Side-chain swaps in a minibinder against a Gordonia AraC domain protein

The target is a helix-turn-helix, AraC domain protein from Gordonia, possibly one domain of it: MTAAQPGVPYRERRCAGLPGVAWTASRPAGVTSVLPDGCMDLIWTGHDLIIAGPDVAPNTTHVETVSTMTAVRFDPGQGPTILGVRAAECRDLRIPVAEVWPAGDVRRLTDSLHESTAPGTELLAWCRRRQRESTPAWVGGVVESLREGASVTAVARQVAMSERTLHRRAHEYFGYGPKTLARILRMRAALDRIDRSPQERDEGGLSAIAATCGYADYAHMYREFRDLTGCAPTEFMNR

The starting design is a 68-residue minibinder: MKRVEIRLYGADGEELTIRQPYALVADILAIPDEAERNAALKDYVEENFPEWVSPSLDLDHNEITLLR

The two are predicted to dock like this:
């Protein structure tokens, strides 16, 4: 829901014991673009159940008719264990669950979703039942440390891995390496600050945001925004 | 379009976040008395997002932020 279409209604709920949020949004007909956020989603479109893999670039879709989507967005790295997939195998993809889950499981959940007036509740219950296996603690530790600005070298040391091992395991849980995750998390922090900045703030405020979010300077922020979103940071000031 | 974020907090890190056009709650947010405003906001949330409200959420513990 961090797409460049402001004004679309959005609701999310963080629930105790779930490593993620349930969300609902209504999509108008037309083009929708979803930006990288470090996360995977399990999405009910009203008729299809799909896994949205982690993105490294904007994911653009065309919506033919207005629809309400209900989903769980897993915190970075938390989706694979619950979904029964490897994040790298889903990267930049939207995968019908029928391609990766047993047919009986798909049928039971989709039948329940079709009949429900509260599909978010059904998805949450399903995810909770799947949480019997825990995501390894190092996954959350990596995300936390990267958000605090730690280098990949420092993060690897903190989780007791070589950088090569961390890179390999990061692909399994995040869909990409820790440097790419850091870039995405940094961009997300900057977007959040842009959303919350005063309307009168000019482009000079973006230099302060760059410094606060761990960019070397505005030029560095600009390049990472172009790479990850296709847009300059200023384009998010006026959406 | 001016947007608003409404956050409602509960036990054990539970949280409901609503992001929507400011116009939908402008009259509520203009209420000067905090207790009346919170009561109106509780009614609005319960009426419009009943499936998203749980007993653990404290509808009086809220945070409202204007967004770009």
């Amino acid at each position: 829901m961090t797409a460049a279409q402001p004004g679309v209604p959005y609701r999310e709920r963080r629930c105790a014991g779930l490593p993620g949020v349930a969300w609902t949004a209504s999509r108008p007909a037309g083009v929708t673009s979803v930006l990288p956020d470090g996360c995977m989603d399990l999405i009910w479109t009203g008729h299809d159940l799909i896994i949205a893999g982690p993105d490294v670039a904007p994911n653009t879709t065309h919506v033919e008719t207005v629809s309400t989507m209900t989903a769980v967005r897993f915190d970075p790295g938390q989706g694979p264990t619950i979904l029964g997939v490897r994040a790298a195998e889903c990267r930049d993809l939207r995968i019908p669950v029928a391609e990766v889950w047993p047919a009986g499981d798909v049928r039971r959940l989709t039948d329940s979703l079709h009949e429900s007036t509260a599909p978010g509740t059904e998805l949450l219950a399903w995810c909770r039942r799947r949480q019997r296996e825990s995501t390894p603690a190092w996954v959350g530790g990596v995300v936390e440390s990267l958000r605090e600005g730690a280098s990949v070298t420092a993060v690897a040391r903190q989780v007791a891995m070589s950088e090569r091992t961390l890179h390999r395991r990061a692909h399994e849980y995040f869909g990409y390496g820790p440097k790419t995750l850091a870039r995405i998390l940094r961009m997300r922090a900057a977007l959040d600050r842009i959303d919350r900045s005063p309307q009168e703030r000019d482009e000079g405020g973006l230099s302060a945001i760059a410094a606060t979010c761990g960019y070397a300077d505005y030029a560095h922020m600009y390049r990472e925004f172009r790479d990850l979103t296709g847009c300059a940071p200023t384009e998010f000031m006026n959406r | 379009m001016k947007r608003v974020e409404i956050r409602l907090y509960g036990a054990d890190g539970e949280e409901l976040t609503i992001r929507q056009p400011y116009a939908l709650v402008a009259d509520i947010l203009a209420i000067p008395d905090e207790a009346e405003r919170n009561a109106a906001l509780k009614d609005y949330v319960e009426e419009n997002f009943p499936e998203w409200v749980s007993p653990s959420l404290d509808l009086d513990h809220n945070e409202i932020t204007l967004l770009r």

The site has two parts. The binder's second strand makes backbone hydrogen bonds with a target strand running from Tyr10 to Arg14, while its first and third strands and its C-terminus meet the helix end and loop around target Asp195 and Arg196. All structures and effects on binding are computed, so they are presumably reasonable guesses rather than measurements. Each variant carries swaps in the binder and is compared with the working design, the best so far.

The first variant is p.Arg3Gln/p.Phe49Leu. Arg3 touches target Pro6 and forms a salt bridge with Asp195, close to the like-charged Arg239; Phe49 rests on target Arg11. The pair is predicted to be harmless but no better, and is not kept. Leu49 still meets Arg11, while Gln3 only grazes target residues 6 to 8. Losing an attraction and a repulsion together may even out.

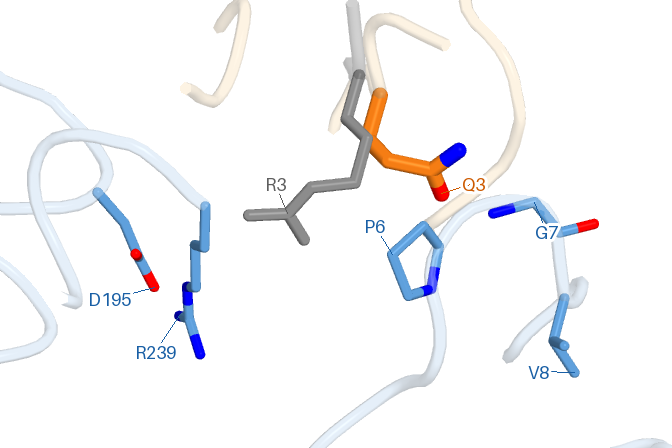
The swap p.Arg3Gln near target Pro6, Asp195 and Arg239, with the old side chain gray, the new one orange and target residues blue. Each close-up shows one of several predicted models, with close polar atoms joined by dashes; some don't hold up in repeat predictions, and the text doesn't count them.

In p.Leu16His/p.Trp52Glu/p.Leu67His, Leu16 brushes target Glu12 and Arg13, Trp52 covers target residues 11 to 13 and 22 to 24, and Leu67 leans on target Arg196. The variant ranks far worse and cannot be placed reliably. Trading a broad aromatic surface for a small acid is a plausible cause, though the three swaps cannot be separated.

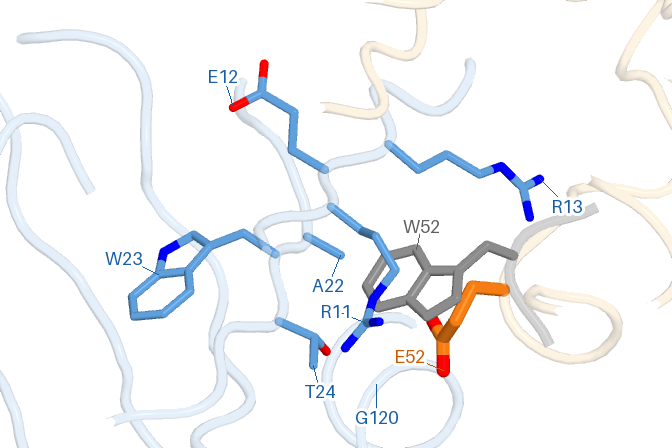
The swap p.Trp52Glu, laid onto the earlier pose, near target Arg11, Arg13 and Trp23.

Next, p.Glu5Leu/p.Leu67Tyr changes two partners of target Arg196: Glu5 forms a salt bridge with it and Leu67 lies against it. This scores far below the working design, with no dependable pose. Leucine cannot pair with the charge, and tyrosine may be too bulky.

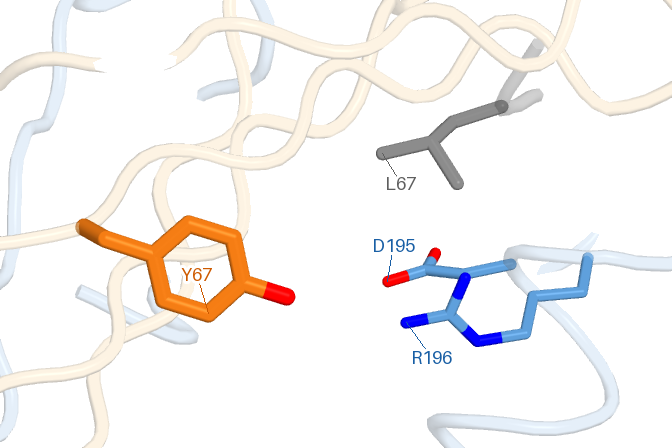
The swap p.Leu67Tyr, laid onto the earlier pose, near target Asp195 and Arg196.

The variant p.Arg3Lys/p.Ile18Tyr/p.Glu51Leu alters the partner of target Asp195 and two marginal residues, Ile18 near target Tyr10 and Arg11, and Glu51 near target Ala118. It is predicted to be very harmful, leaving the placement uncertain. Lysine preserves the charge, and the old contacts do not explain so large a fall.

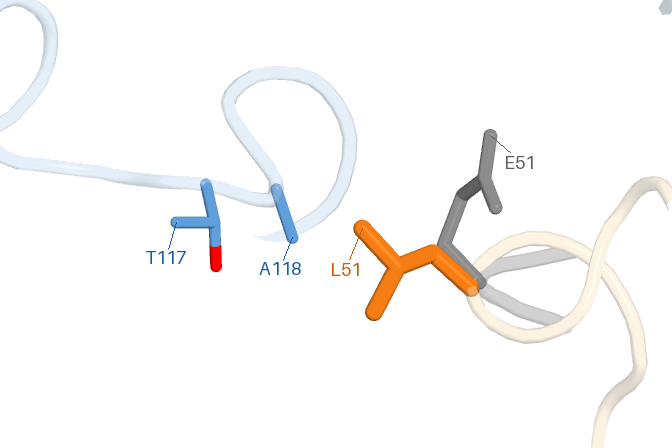
The swap p.Glu51Leu, laid onto the earlier pose, near target Thr117 and Ala118.

With p.Arg3Phe/p.Ile18Val/p.Val53Ala, Arg3 and Ile18 change again, alongside Val53, which has no consistent target contact. The result ranks far worse, and its pose is unreliable. Since Arg3 could be replaced in the first variant, the lost salt bridge seems an insufficient reason; two smaller hydrophobic side chains might loosen the binder's fold.

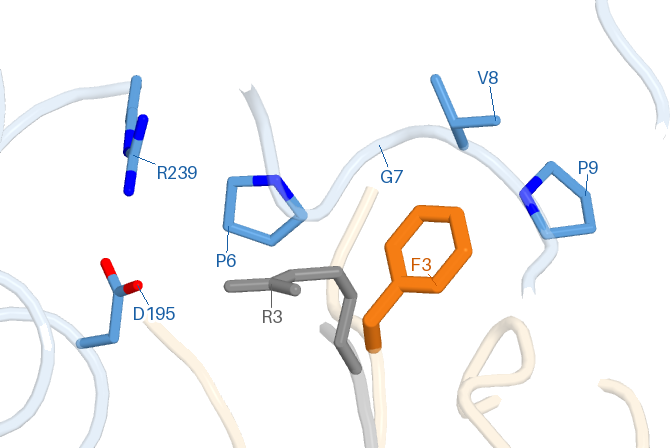
The swap p.Arg3Phe near target Pro6, Asp195 and Arg239.

The combination p.Arg3Glu/p.Glu15Lys/p.Arg68Val involves Arg3, Glu15, whose backbone pairs with target Arg14, and the terminal Arg68. That arginine lies against target Ile194, Asp195, Gln199 and Met237 and hydrogen-bonds to Asp195, Ser197, Pro198 and Met237. The variant scores below the working design and binds in a different modelled pose. Glu3 touches Pro6, Lys15 makes a backbone bond and salt bridge with target Glu12, and Val68 has just a backbone bond to target Asn238. The new pairing apparently cannot offset what is lost.

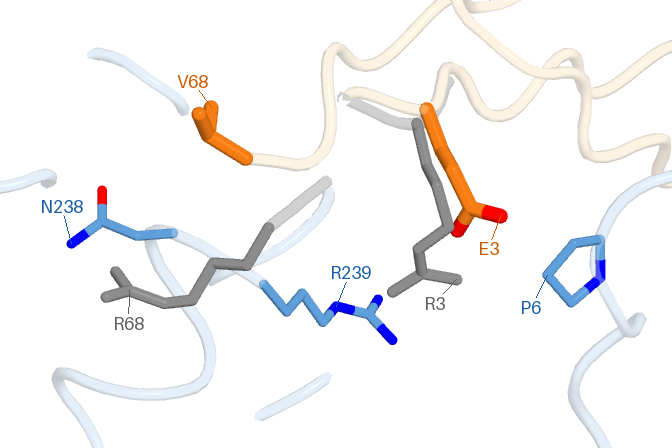
The swaps p.Arg68Val and p.Arg3Glu near target Pro6, Asn238 and Arg239, with the old binder laid onto the new pose.

In p.Thr17Arg/p.Trp52Val/p.Arg68Thr, the extensive contacts of Trp52 and Arg68 are involved, as is Thr17, which touches target Glu12 and pairs with its backbone. It ranks far worse, and no trustworthy pose emerges. Short side chains at 52 and 68 probably weaken both parts of the interface at once.

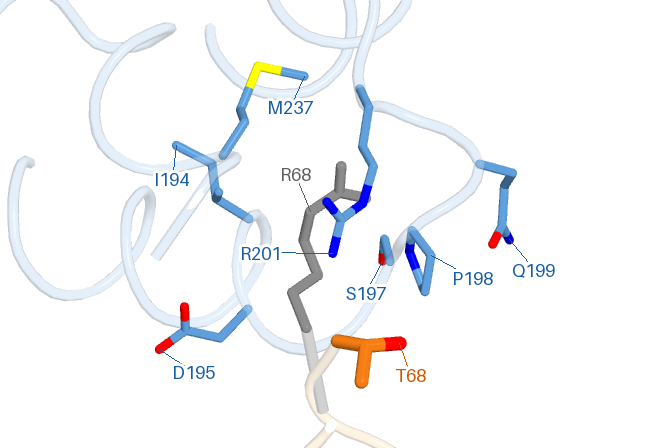
The swap p.Arg68Thr near target Asp195, Ser197, Pro198 and Met237.

The pair p.Asn62Pro/p.Leu66Phe concerns loop residue Asn62, without a regular target partner, and Leu66, which skims target Asp195. It scores above the working design and replaces it. Neither new residue adds a contact, and binder Thr17 stops resting on target Glu12. A stiffer loop or a better-filled binder core could be responsible, but the contacts give no answer.

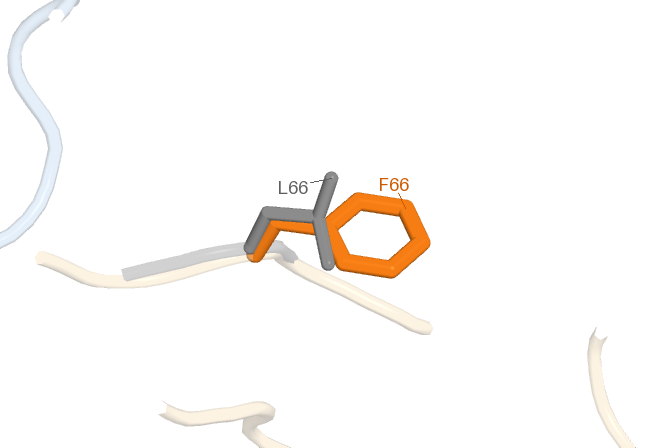
The swap p.Leu66Phe, with no target residue close enough to draw.

The variant p.Glu5Asp/p.Asp12Leu/p.Arg68Leu changes the partner of target Arg196, a residue just grazing target Ala16, and the many-bonded terminal arginine. It is predicted to be harmful. Asp5 loses the salt bridge, probably for lack of reach. Leu68 keeps the backbone bond to Asp195 and touches Ser197 and Met237, but has no side-chain hydrogen bonds. New contacts, of Leu12 with Ala16 and of binder Phe66 with target Ser197 and Glu200, seem not to compensate.

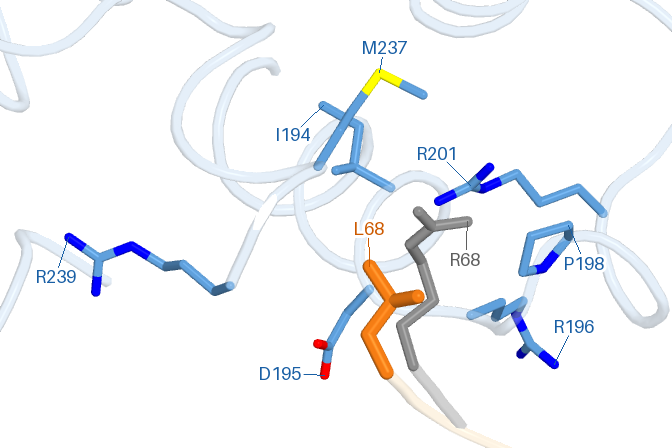
The swap p.Arg68Leu near target Ile194, Asp195, Pro198 and Met237.

The single swap p.Gln20Met replaces a second-strand residue that makes no lasting contact with the target. It ranks better and is carried forward. Met20 settles against target Pro9, where a flexible nonpolar side chain likely suits the proline ring better than an amide.

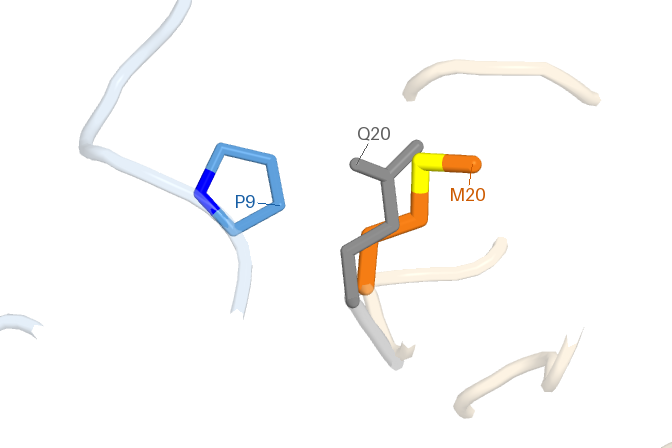
The swap p.Gln20Met beside target Pro9.

Another single swap, p.His61Asn, falls at a loop residue with no steady partner on the target. It scores level with the working design and is set aside. Asn61 finds no partner either, which fits the unchanged result.

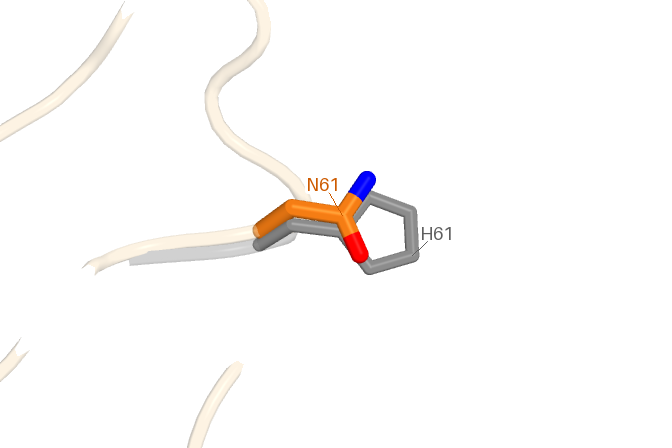
The swap p.His61Asn, with no target residue close enough to draw.

That swap returns in p.Leu8Ile/p.Glu46Leu/p.His61Asn, where none of the old residues touches the target consistently. The trio is predicted to be helpful and becomes the working design. The new residues also stay clear, although binder Leu67 gains contact with target Asp195 and binder Ile18 loses it with target Arg11. Because p.His61Asn alone made no difference, the gain probably involves one or both of the others, perhaps through the binder's fold.

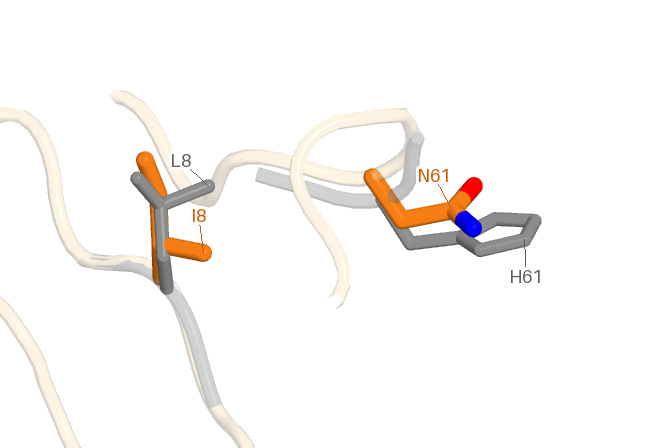
The swaps p.Leu8Ile and p.His61Asn, with no target residue close enough to draw.

With p.Arg68Glu, the terminal arginine changes alone; it now bonds to the backbones of target Ile194, Asp195, Pro198 and Met237, and to Ser197. The variant ranks far worse. Glu68 touches only target Arg201, and binder Leu67 parts from Asp195. Arginine can donate hydrogen bonds to several backbone carbonyls, whereas a carboxylate cannot and is probably repelled by them.

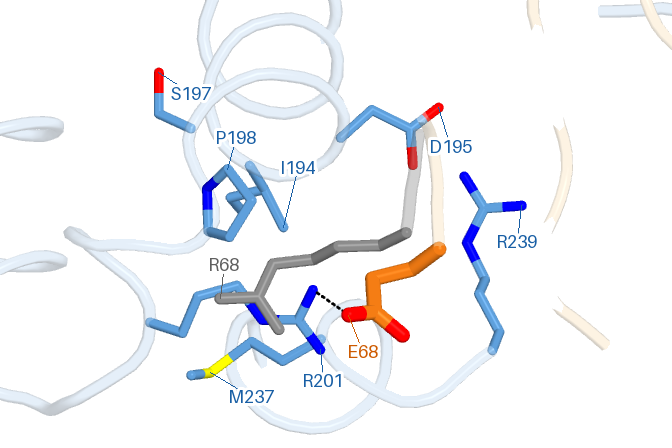
The swap p.Arg68Glu near target Asp195, Pro198, Arg201 and Met237.

The swap p.Arg68Met puts a long, neutral side chain in place of the same network. It scores below the working design, though less severely than glutamate. Met68 retains the backbone bond to target Asp195 and touches Arg201. Length without hydrogen-bond donors appears insufficient.

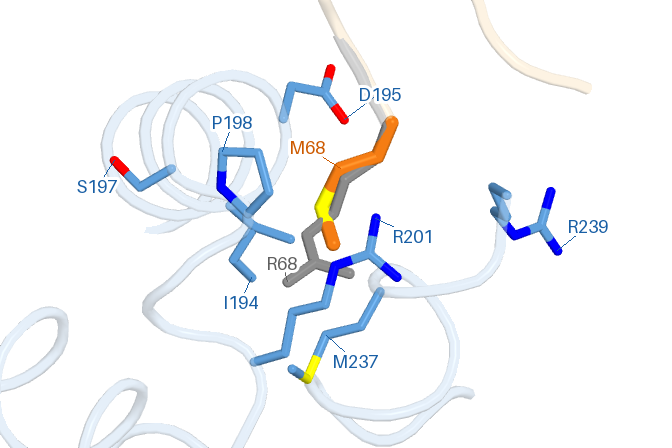
The swap p.Arg68Met near target Asp195, Pro198, Arg201 and Met237.

In p.Arg19Phe/p.Phe49Met, Arg19 lies on target Tyr10 and pairs with its backbone, near the like-charged target Arg196, while Phe49 spans target Pro9 and Arg11. The pair is predicted to be harmful. Phe19 keeps both Tyr10 contacts, but Met49 reaches only Arg11, and binder Arg68 loses its bond to target Ile194. These losses may outweigh any relief from repulsion; neither swap is isolated.

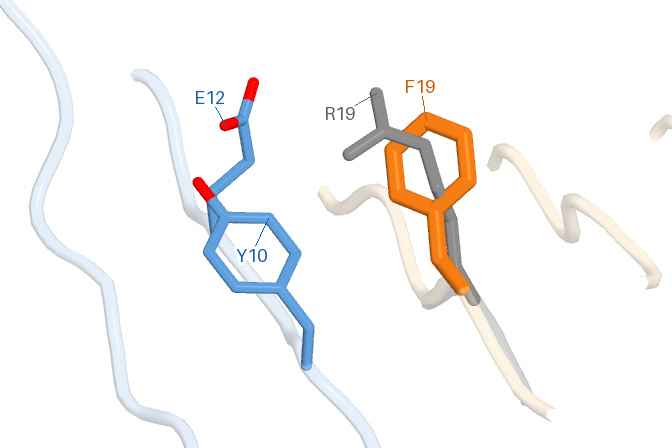
The swap p.Arg19Phe near target Tyr10 and Glu12.

The swap p.Glu14Leu alters a residue lying against target Cys15 and Ala16. It ranks worse. Leu14 turns to target Arg13 instead, despite which, and despite new contacts by binder Asp12 and Ile18, nothing is gained overall. An acid, which formed a salt bridge with Arg13 in the starting design, probably suits this basic stretch better.

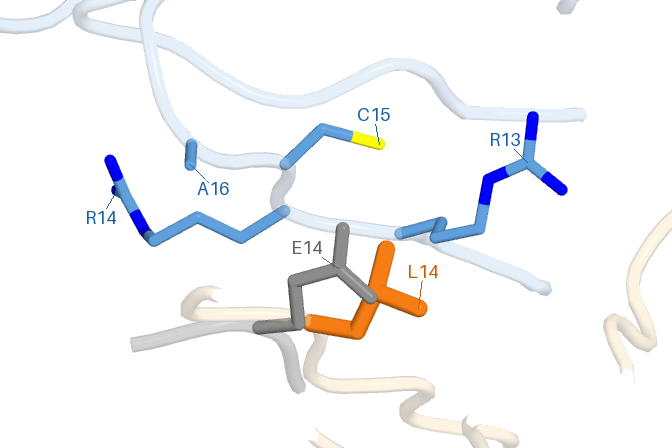
The swap p.Glu14Leu near target Arg13, Cys15 and Ala16.

The swap p.Leu16Ala shortens a residue in only glancing contact with target Glu12. The variant scores below the working design. Ala16 of the binder grazes target Glu12 and Arg13, and binder Ile18 and Glu51 gain contacts with target Arg11, but Trp52 leaves target Ala22 and Thr24. Leu16 may therefore help hold the tryptophan in position.

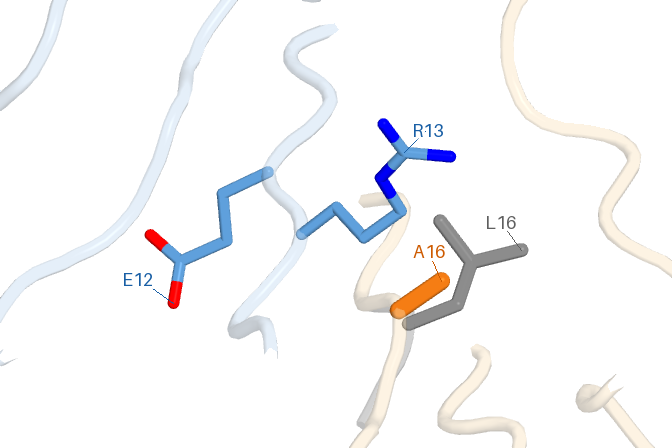
The swap p.Leu16Ala near target Glu12 and Arg13.

The best design carries p.Leu8Ile/p.Gln20Met/p.Glu46Leu/p.His61Asn/p.Asn62Pro/p.Leu66Phe, ranks far better than the start and has a confidently predicted interface: MKRVEIRIYGADGEELTIRMPYALVADILAIPDEAERNAALKDYVLENFPEWVSPSLDLDNPEITFLR

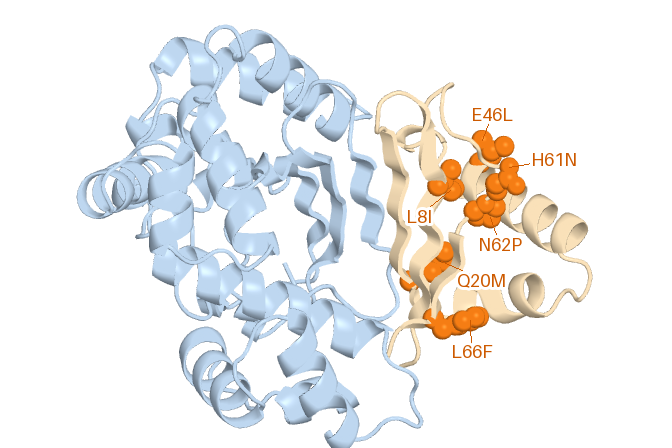
The final complex, with the target pale blue, the binder pale orange and the changed side chains as orange spheres.

For this target, the predictions favor a binder strand whose residues 15, 17 and 19 pair with the backbones of target Arg14, Glu12 and Tyr10. Along it, they favor glutamate at binder position 14, a sizeable hydrophobic residue at 16, and methionine at 20 against target Pro9. At the other patch, they favor arginine at 68 to bond with the backbone around target residues 194 to 198 and Met237.

Tryptophan at 52, over target residues 11 to 13 and 22 to 24, phenylalanine at 49, and glutamate at 5 and leucine at 67 beside target Arg196 also look worth keeping, although these were only changed together with other residues. The predictions argue against an acid or a nonpolar residue at 68, leucine at 14 and alanine at 16. They also suggest that positions away from the interface deserve attention, since two of the three gains came from swaps with little or no target contact.